# A nanobody against a formylmethanofuran dehydrogenase subunit E domain-containing protein

The target is a formylmethanofuran dehydrogenase subunit E domain-containing protein from Methanotrichaceae.

Target sequence: MRPSTADGAAGAGGSILEETIERAVEFHGHLGPFLVLGVRMGLFARRELDSAPGEMEAAVKTGAVPSLSCLLDGIQVSAGCTLGRGNISVEPPGIAEAEFSASGRRVTIRARAEVVGEIKSWRERYASLEEAARKISKRSDEELFSWERGPG

Starting nanobody, with both chains numbered sequentially as shown: QVQLVETGGGLVQAGGSLRLSCAASGNTGSILSMGWYRQAPGKQRELVAAIAILGRTSYADSVQGRFTISRDNAKNAVYLQMNSLTPEDTAVYFCNADTRPGGTLGGPGSYWGQGTQVTVSS

Modelled complex:
């Protein structure tokens, strides 16, 4: 429990993004920019498909190779699409893209190439991967992603 | 494990300024939030300022507008800039880090530094 606003400290009323990233870091082990992108993709998909966690299926095109595959952990936490529930698949060709579907609707979300490039070359702009993650987390969906909607 | 070391405390005249530093080492990537607490003689330890994982800051009412918490990503350090100090700010200041699932700043299982004394003379 975070301290109350009466103490002037960070309270339990943190944003859904902040709370979800905290849970993702607890799951994943550290704060990183691809983890943040995965959290953002899952939250975006939930809004687009009007779905609760666990009500969607996800096909994540990252492959299983770090660091890009860290996006997968962000999706698992934010979207409730997990290996244990059987509603996620990890697919080629190793790009920052995921497809979510629910109830006959679908959205495909891809991180913009310049964002992925910035993360891969993070040492050119940031003192740490954590700083990169925090800066990425503040960008709008339009700055981070392109997406396409379609029938399921 | 996380280790926290505070520096920057000392004696300052009322109206003056101090900057406290808290350097984190060990498994710092797992830190969810960090903050500063203070404890004056005979009083309970109270939260003064906090910075959340994405940089959101919050402050106790008594220090709002005078104190600023900030993060140095390169050094895994958190700072407390204290301006317009009054004798009521006299306390031992402690750094705290929350790394635990479901945990809170200052709660069970969080990490504390050793404390640094701040004394504000009239």
């Amino acid at each position: 429990m975070r301290p109350s606003t009466a103490d002037g400290a960070a309270g339990a009323g943190g944003s859904i993004l902040e709370e979800t990233i905290e849970r993702a870091v607890e799951f994943h082990g550290h704060l990183g920019p691809f983890l943040v992108l995965g959290v953002r993709m899952g939250l975006f998909a939930r809004r687009e498909l009007d779905s609760a966690p666990g009500e969607m299926e996800a096909a994540v095109k990252t492959g299983a190779v770090p660091s890009l595959s860290c996006l997968l952990d962000g999706i698992q936490v934010s979207a409730g699409c997990t290996l244990g529930r059987g509603n996620i698949s990890v697919e080629p060709p190793g790009i920052a893209e995921a497809e979510f579907s629910a109830s006959g609707r679908r959205v495909t979300i891809r991180a913009r190439a310049e964002v992925v490039g910035e993360i891969k070359s993070w040492r050119e702009r940031y003192a740490s991967l954590e700083e990169a993650a925090r800066k990425i987390s503040k960008r709008s969906d339009e700055e981070l992603f392109s997406w396409e909607r379609g029938p399921g | 494990q996380v280790q926290l070391v505070e520096t920057g405390g000392g004696l300052v005249q009322a109206g003056g300024s101090l900057r406290l530093s808290c350097a984190a080492s060990g498994n710092t990537g797992s830190i969810l939030s960090m903050g500063w607490y203070r404890q004056a003689p005979g009083k309970q330890r109270e939260l003064v300022a906090a910075i959340a994982i994405l940089g959101r800051t919050s402050y106790a009412d008594s220090v709002q507008g005078r104190f600023t918490i900030s993060r140095d990503n390169a050094k895994n350090a958190v700072y407390l800039q204290m301006n317009s100090l009054t004798p009521e700010d006299t306390a031992v200041y402690f750094c705290n880090a929350d790394t635990r699932p479901g945990g809170t700043l200052g709660g069970p299982g969080s990490y504390w530094g050793q404390g640094t004394q701040v004394t504000v003379s009239s």

Every structure here is a computed model, and whether a swap strengthens, weakens or preserves binding is likewise judged by computation, not by measurement.

## CDR2 and CDR1 against the target's Ile21–Leu31 surface

The first candidate carries I53R. Ile53 sits in the nanobody's CDR2, where its greasy side chain rests against the target's Ile21, Val25 and Leu31. With arginine there, computed binding goes down, and the starting design remains the running best. The model finds no trustworthy placement for Arg53. A likely reason is that a charged side chain is a poor replacement for a hydrophobic one among these nonpolar neighbors.

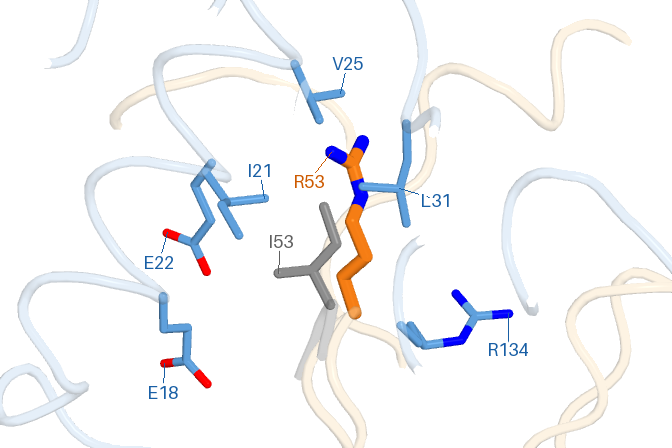
Close-up of I53R laid onto the earlier design's pose, with the old side chain in gray, the new one in orange and target residues including Ile21, Val25 and Leu31 in blue. Dashes in these pictures mark polar contacts in a single prediction; only those that persist from model to model count as bonds in the text.

The next candidate moves to CDR1 with G29K. Gly29 has no side chain, but its backbone hydrogen-bonds with the backbone of the target's Leu31. Predicted affinity is essentially unchanged, so the swap is not carried forward. The binder settles slightly differently: Lys29 only grazes Val25, Gly29 and His30 of the target, while binder residue Pro101 gains contact with Glu22. These small gains may offset the lost hydrogen bond.

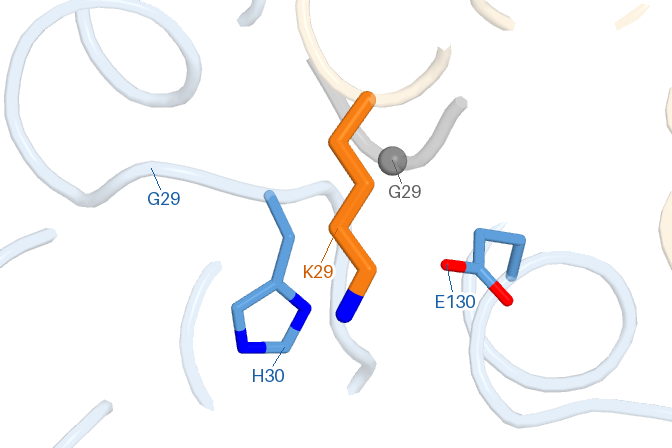
Close-up of G29K, with the target's Gly29, His30 and Glu130 drawn.

L32N also changes CDR1. Leu32 lies against the target's Val25 and the side chain of Glu26. Predicted binding is weaker with asparagine, and the starting design stays in place. No reliable pose emerges for Asn32, so its new contacts cannot be read. The loss fits the replacement of a hydrophobic side chain by a polar one beside Val25.

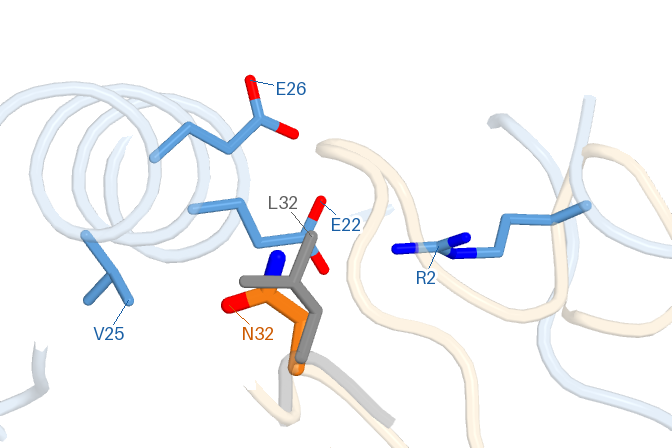
Close-up of L32N laid onto the earlier design's pose, with the target's Arg2, Glu22, Val25 and Glu26 drawn.

## The end of CDR2 and the edge of CDR3

Two neighboring swaps come together in the next candidate, S58P and Y59H. Ser58 makes only light contact with the target's Ala10, and Tyr59 has no lasting contact at all. The pair is inferior by the score, and the running best does not change. Neither new residue is placed with confidence. Proline restricts the backbone, which may disturb this stretch, but the two effects cannot be separated.

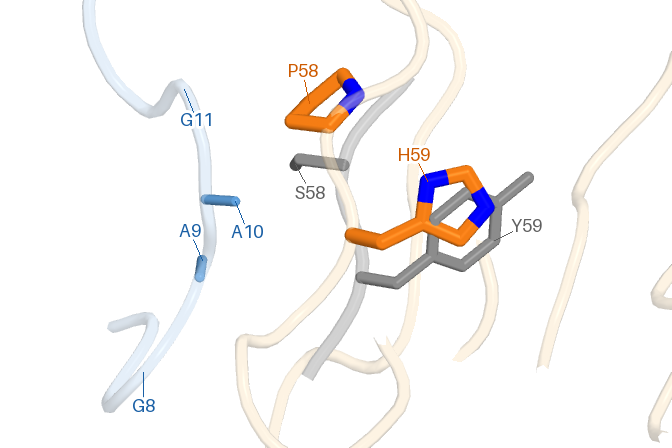
Close-up of S58P and Y59H, with the target's Gly8, Ala9, Ala10 and Gly11 drawn.

Another pair follows, Y59R in CDR2 with T104R in CDR3. Tyr59 again starts without a lasting partner, and Thr104 touches the target's Arg2 only lightly. This time computed binding goes up, and both arginines are carried forward in the new running best. Yet Arg59 merely brushes Ala9, and Arg104 finds no stable partner. The backbone of binder residue Gly29 gains a hydrogen bond to Glu130, but the direct contacts of the new side chains do not explain the gain, nor show which swap matters.

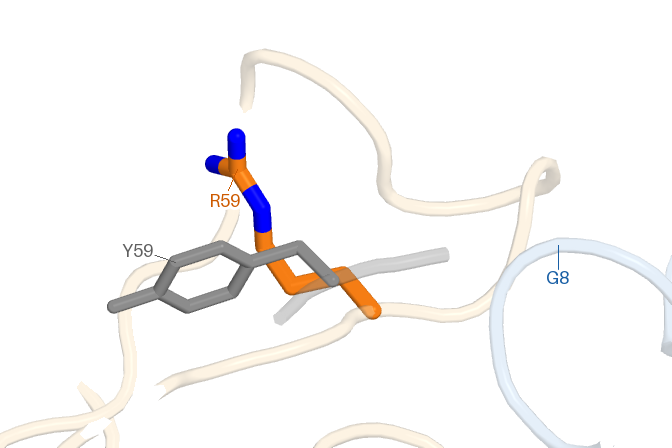
Close-up of Y59R, with the target's Gly8 drawn.

## The hydrophobic side chains and Thr28

L32F and L54K are now tried together on the arginine-bearing design. Leu32 covers Val25 and Glu26, while Leu54 in CDR2 nestles against Leu17, Glu18, Ile21 and Ser137, its backbone also hydrogen-bonding to Lys138. Predicted affinity decreases sharply, and the running best holds. Neither replacement has a dependable pose. Placing a charged lysine near Leu17 and Ile21 may well contribute, but phenylalanine's share remains unknown.

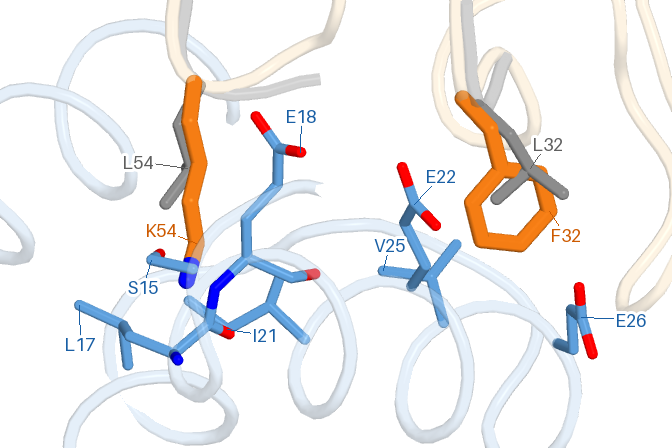
Close-up of L32F and L54K laid onto the earlier design's pose, with target residues including Leu17, Ile21, Val25 and Glu26 drawn.

L32N returns, now alone on the improved background. Leu32 has the same partners as before, Val25 and Glu26. Predicted binding is much weaker, a larger drop than this swap gave on the starting design, and it is set aside again. Asn32 still lacks a credible placement. Lost hydrophobic contact remains the simplest inference.

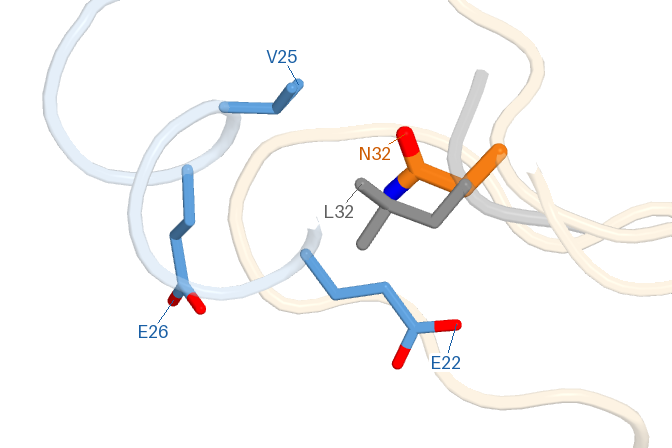
Close-up of L32N, with the target's Glu22, Val25 and Glu26 drawn.

The next candidate has T28I, at the start of CDR1. Thr28 makes a hydrogen bond to the target's Glu130. Computed binding falls steeply, leaving the running best untouched. The model cannot place Ile28 reliably. Isoleucine's side chain cannot form hydrogen bonds, so losing that polar link to an acidic residue is a plausible cause.

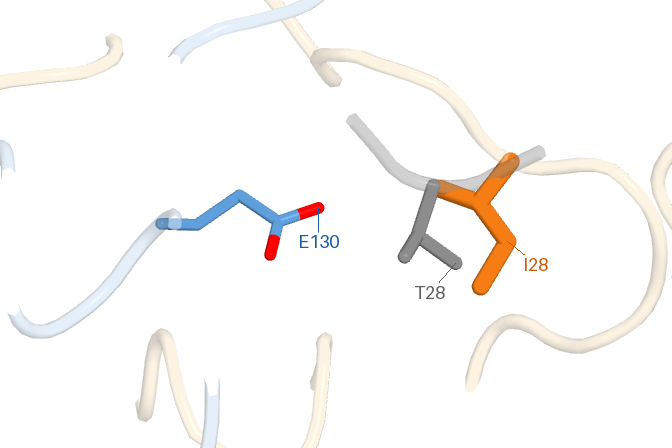
Close-up of T28I laid onto the earlier design's pose, with the target's Glu130 drawn.

## CDR3 position 105 and its surroundings

L105S changes a CDR3 residue with no lasting target contact. Predicted affinity is higher, and Ser105 joins Arg59 and Arg104 in the running best. Serine makes no direct contact either, but the binder shifts: Leu32 trades Glu26 for Glu22, Ala50 reaches Ala9, and Gly102 loses its backbone hydrogen bond to Glu26. This mixed exchange does not clearly account for the improvement.

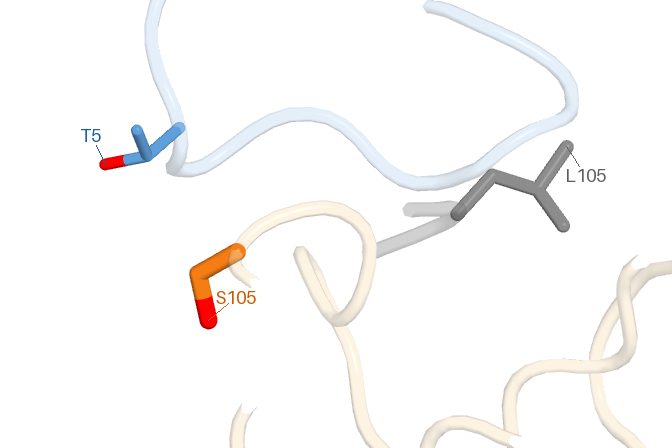
Close-up of L105S with the old binder laid onto the new pose and the target's Thr5 drawn.

T28I reappears, paired with R104S. In the current design Thr28 only skims Glu130, and Arg104 has a similarly light touch on Gly8. The pair is far inferior by the score, so Thr28 and Arg104 both stay. Neither new side chain finds a stable partner. The pose moves, Leu54 leaves Leu17 and Ser137 for Leu31, and Gly29 loses its backbone hydrogen bond with Leu31. Those losses may explain the drop, though not how much each swap contributes.

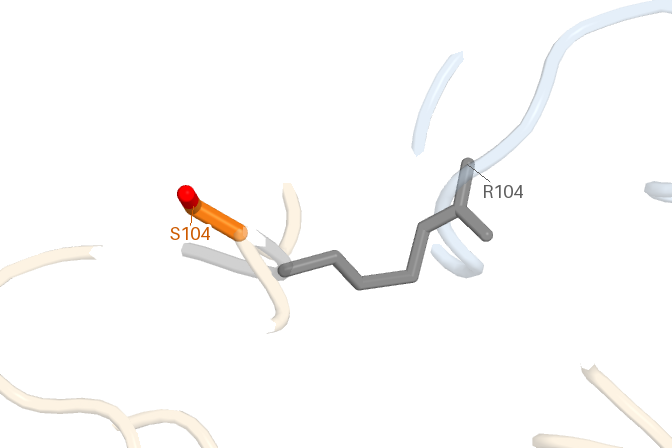
Close-up of R104S with the old binder laid onto the new pose, where no target residue is close enough to be drawn.

## CDR2 from Ala52 to Ser58

A52L and I53Y enlarge two adjacent side chains. Ala52 lightly meets Ala10 and Glu18, while Ile53 contacts Val25 and Leu31 and hydrogen-bonds to Arg134 through its backbone. Predicted binding is much weaker, and the running best keeps both original residues. No firm pose is available for the variant. Extra bulk may fit poorly here, but the pair does not reveal which residue does the harm.

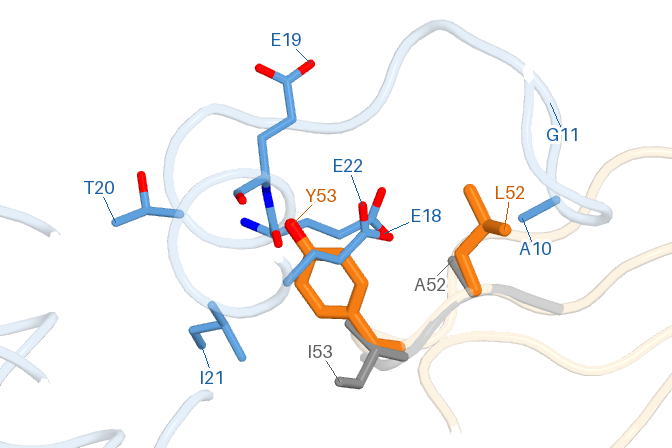
Close-up of A52L and I53Y laid onto the earlier design's pose, with target residues including Ala10, Glu18, Ile21 and Glu22 drawn.

S58A comes with N96K in CDR3. Ser58 brushes the target's Ala9, and Asn96 has no settled contact. Predicted affinity barely differs, and neither swap is kept. Ala58 loses the slight touch, Lys96 comes near Asp7, and binder residue Arg56 gains contact with Gly13. The new approach of opposite charges seems too light to matter much.

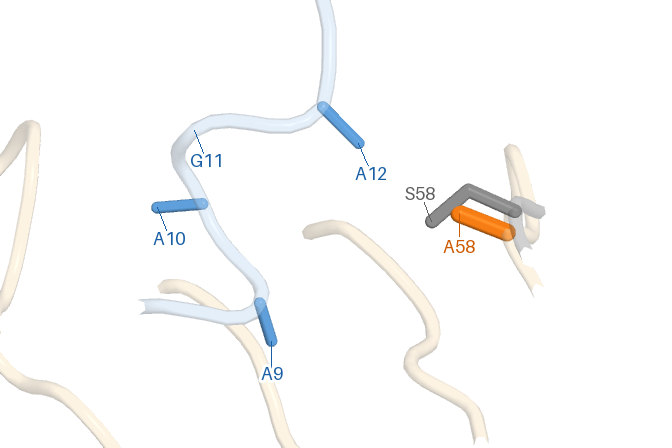
Close-up of S58A, with the target's Ala9, Ala10, Gly11 and Ala12 drawn.

## Ser33 and the middle of CDR3

S33R replaces a small CDR1 residue that lies only loosely against Ala9 and Ala10. Computed binding stays about level, and Ser33 is retained. Arg33 makes no enduring contact. Since little is touched before or after, the neutral result is unsurprising.

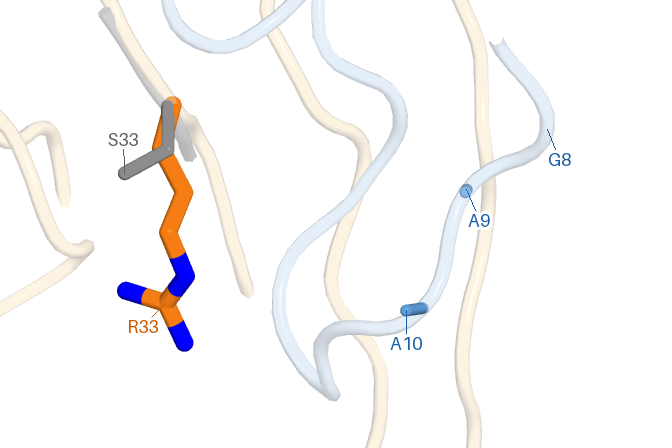
Close-up of S33R, with the target's Gly8, Ala9 and Ala10 drawn.

P101Q alters a CDR3 residue that sits against the target's Glu26. The score scarcely moves, and Pro101 stays in the running best. Gln101 loses that contact and Leu32 leaves Glu22, but Thr28 regains a hydrogen bond to Glu130 as the pose shifts. The new polar contact may compensate for those losses.

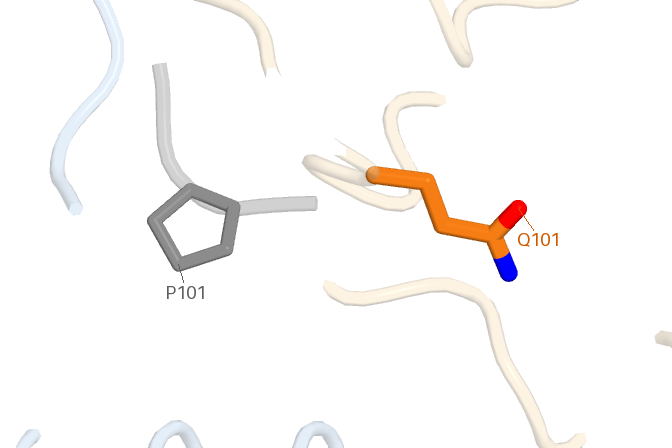
Close-up of P101Q with the old binder laid onto the new pose, where no target residue is close enough to be drawn.

P101L starts from the same proline and its contact with Glu26. Predicted affinity is again nearly the same, so this swap is not adopted either. Leu101 touches Glu22, Arg23 and Glu26 and adds a backbone hydrogen bond to Glu26. These extra contacts bring no clear predicted benefit, and the model does not show why.

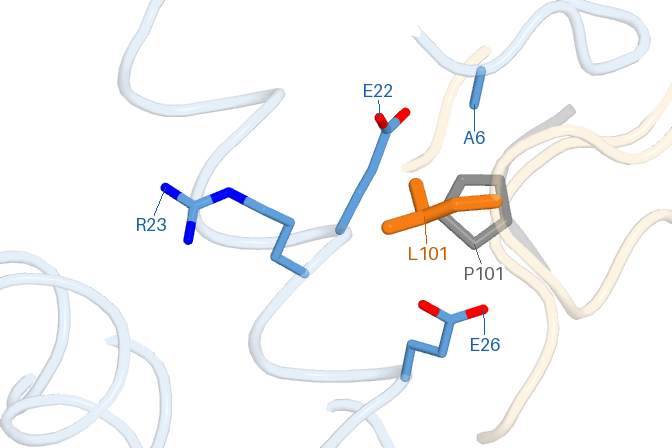
Close-up of P101L, with the target's Ala6, Glu22, Arg23 and Glu26 drawn.

G102V tests the next residue, a glycine without a lasting target contact in the running best. Predicted binding is far weaker, and Gly102 remains. Val102 cannot be placed confidently. Its added bulk may disturb the loop, since no lost contact at this position explains the fall.

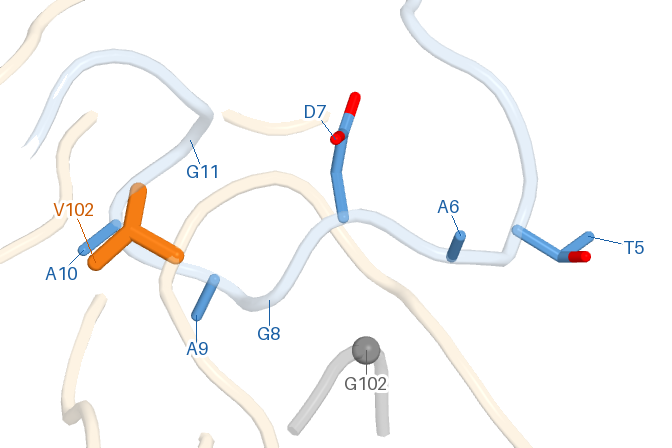
Close-up of G102V laid onto the earlier design's pose, with target residues from Thr5 to Gly11 drawn.

R100Y and G102D are then combined. Arg100 has a faint contact with Glu26, and Gly102 still has none that lasts. Computed binding goes down heavily, and the running best survives. Neither Tyr100 nor Asp102 has a convincing pose. Aspartate puts negative charge near an acidic part of the target, a possible penalty, though the pairing leaves responsibility unresolved.

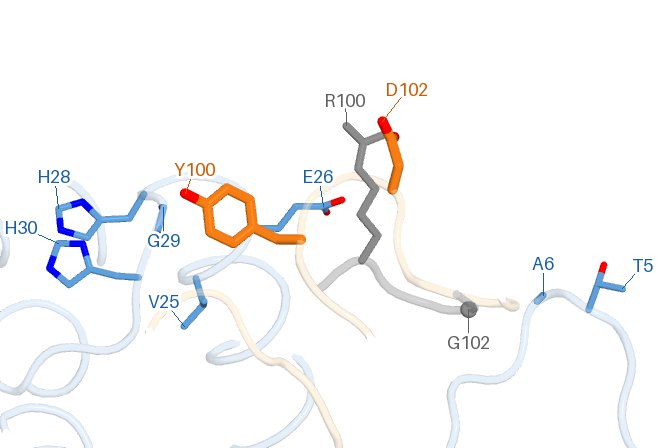
Close-up of R100Y and G102D laid onto the earlier design's pose, with target residues including Val25, Glu26, Gly29 and His30 drawn.

R100T addresses position 100 alone, beginning from that faint contact with Glu26. The candidate is superior by the score, and Thr100 is carried forward. Threonine touches Glu26 just as lightly. In the shifted pose Asn73 gains a backbone hydrogen bond to Ser128 and Pro101 reaches Arg23, but contacts from Gly29, Ala50 and Asn73 are lost. The contacts leave the gain unexplained.

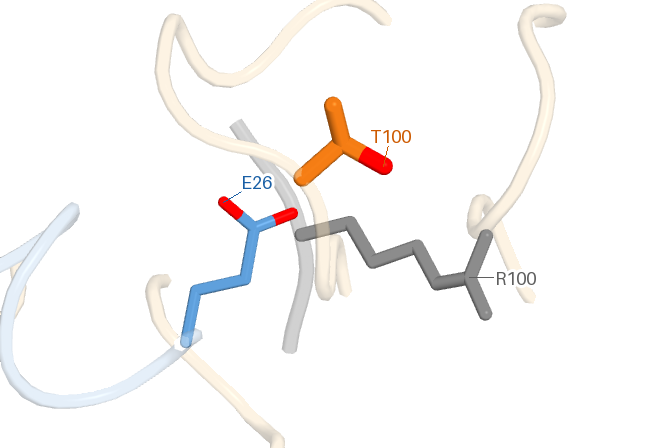
Close-up of R100T, with the target's Glu26 drawn.

## The completed interface

The overall best is this last candidate, which combines Y59R, R100T, T104R and L105S. Its predicted affinity is much higher than the starting design's, and its interface is modelled with confidence.

Final nanobody sequence: QVQLVETGGGLVQAGGSLRLSCAASGNTGSILSMGWYRQAPGKQRELVAAIAILGRTSRADSVQGRFTISRDNAKNAVYLQMNSLTPEDTAVYFCNADTTPGGRSGGPGSYWGQGTQVTVSS

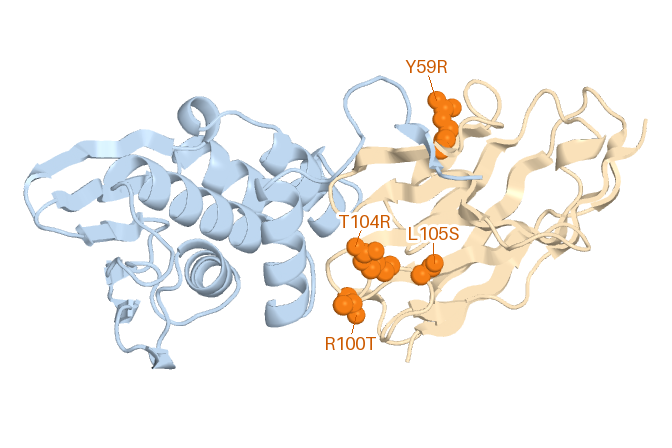
The whole final complex, with the target in pale blue, the binder in pale orange and the side chains that differ from the start as orange spheres.

## What this target wants from a binder

The predictions favor a hydrophobic core built from Leu32, Ile53 and Leu54 on the nanobody. In the final model, Leu32 meets Glu22 and Val25, Ile53 meets Ile21, Glu22 and Leu31, and Leu54 meets Leu17, Glu18, Ile21 and Ser137. Asparagine at 32 and arginine at 53 both fare worse when tested alone. Lysine at 54, phenylalanine at 32 and tyrosine at 53 appear only in losing pairs, so the case against each is weaker.

Around that core, polar contacts matter. Arg56 forms a salt bridge with Glu18 and hydrogen-bonds to the backbone of Gly11, while Asn73 hydrogen-bonds to Glu131. Both are sensible to keep, though neither was varied. At position 28, threonine is favored over isoleucine, which loses heavily alone and in a pair.

In CDR3, the predictions favor keeping Gly102: valine is strongly disfavored, and aspartate fails alongside R100Y. Threonine at 100 and serine at 105 each help alone, without an obvious contact to explain it. The arginines at 59 and 104 help as a pair, so their separate value is unknown. Positions 29, 33 and 101 tolerate the swaps tried, making them less decisive. The main things to avoid are polar or charged replacements in the hydrophobic core, and side chains added at Gly102.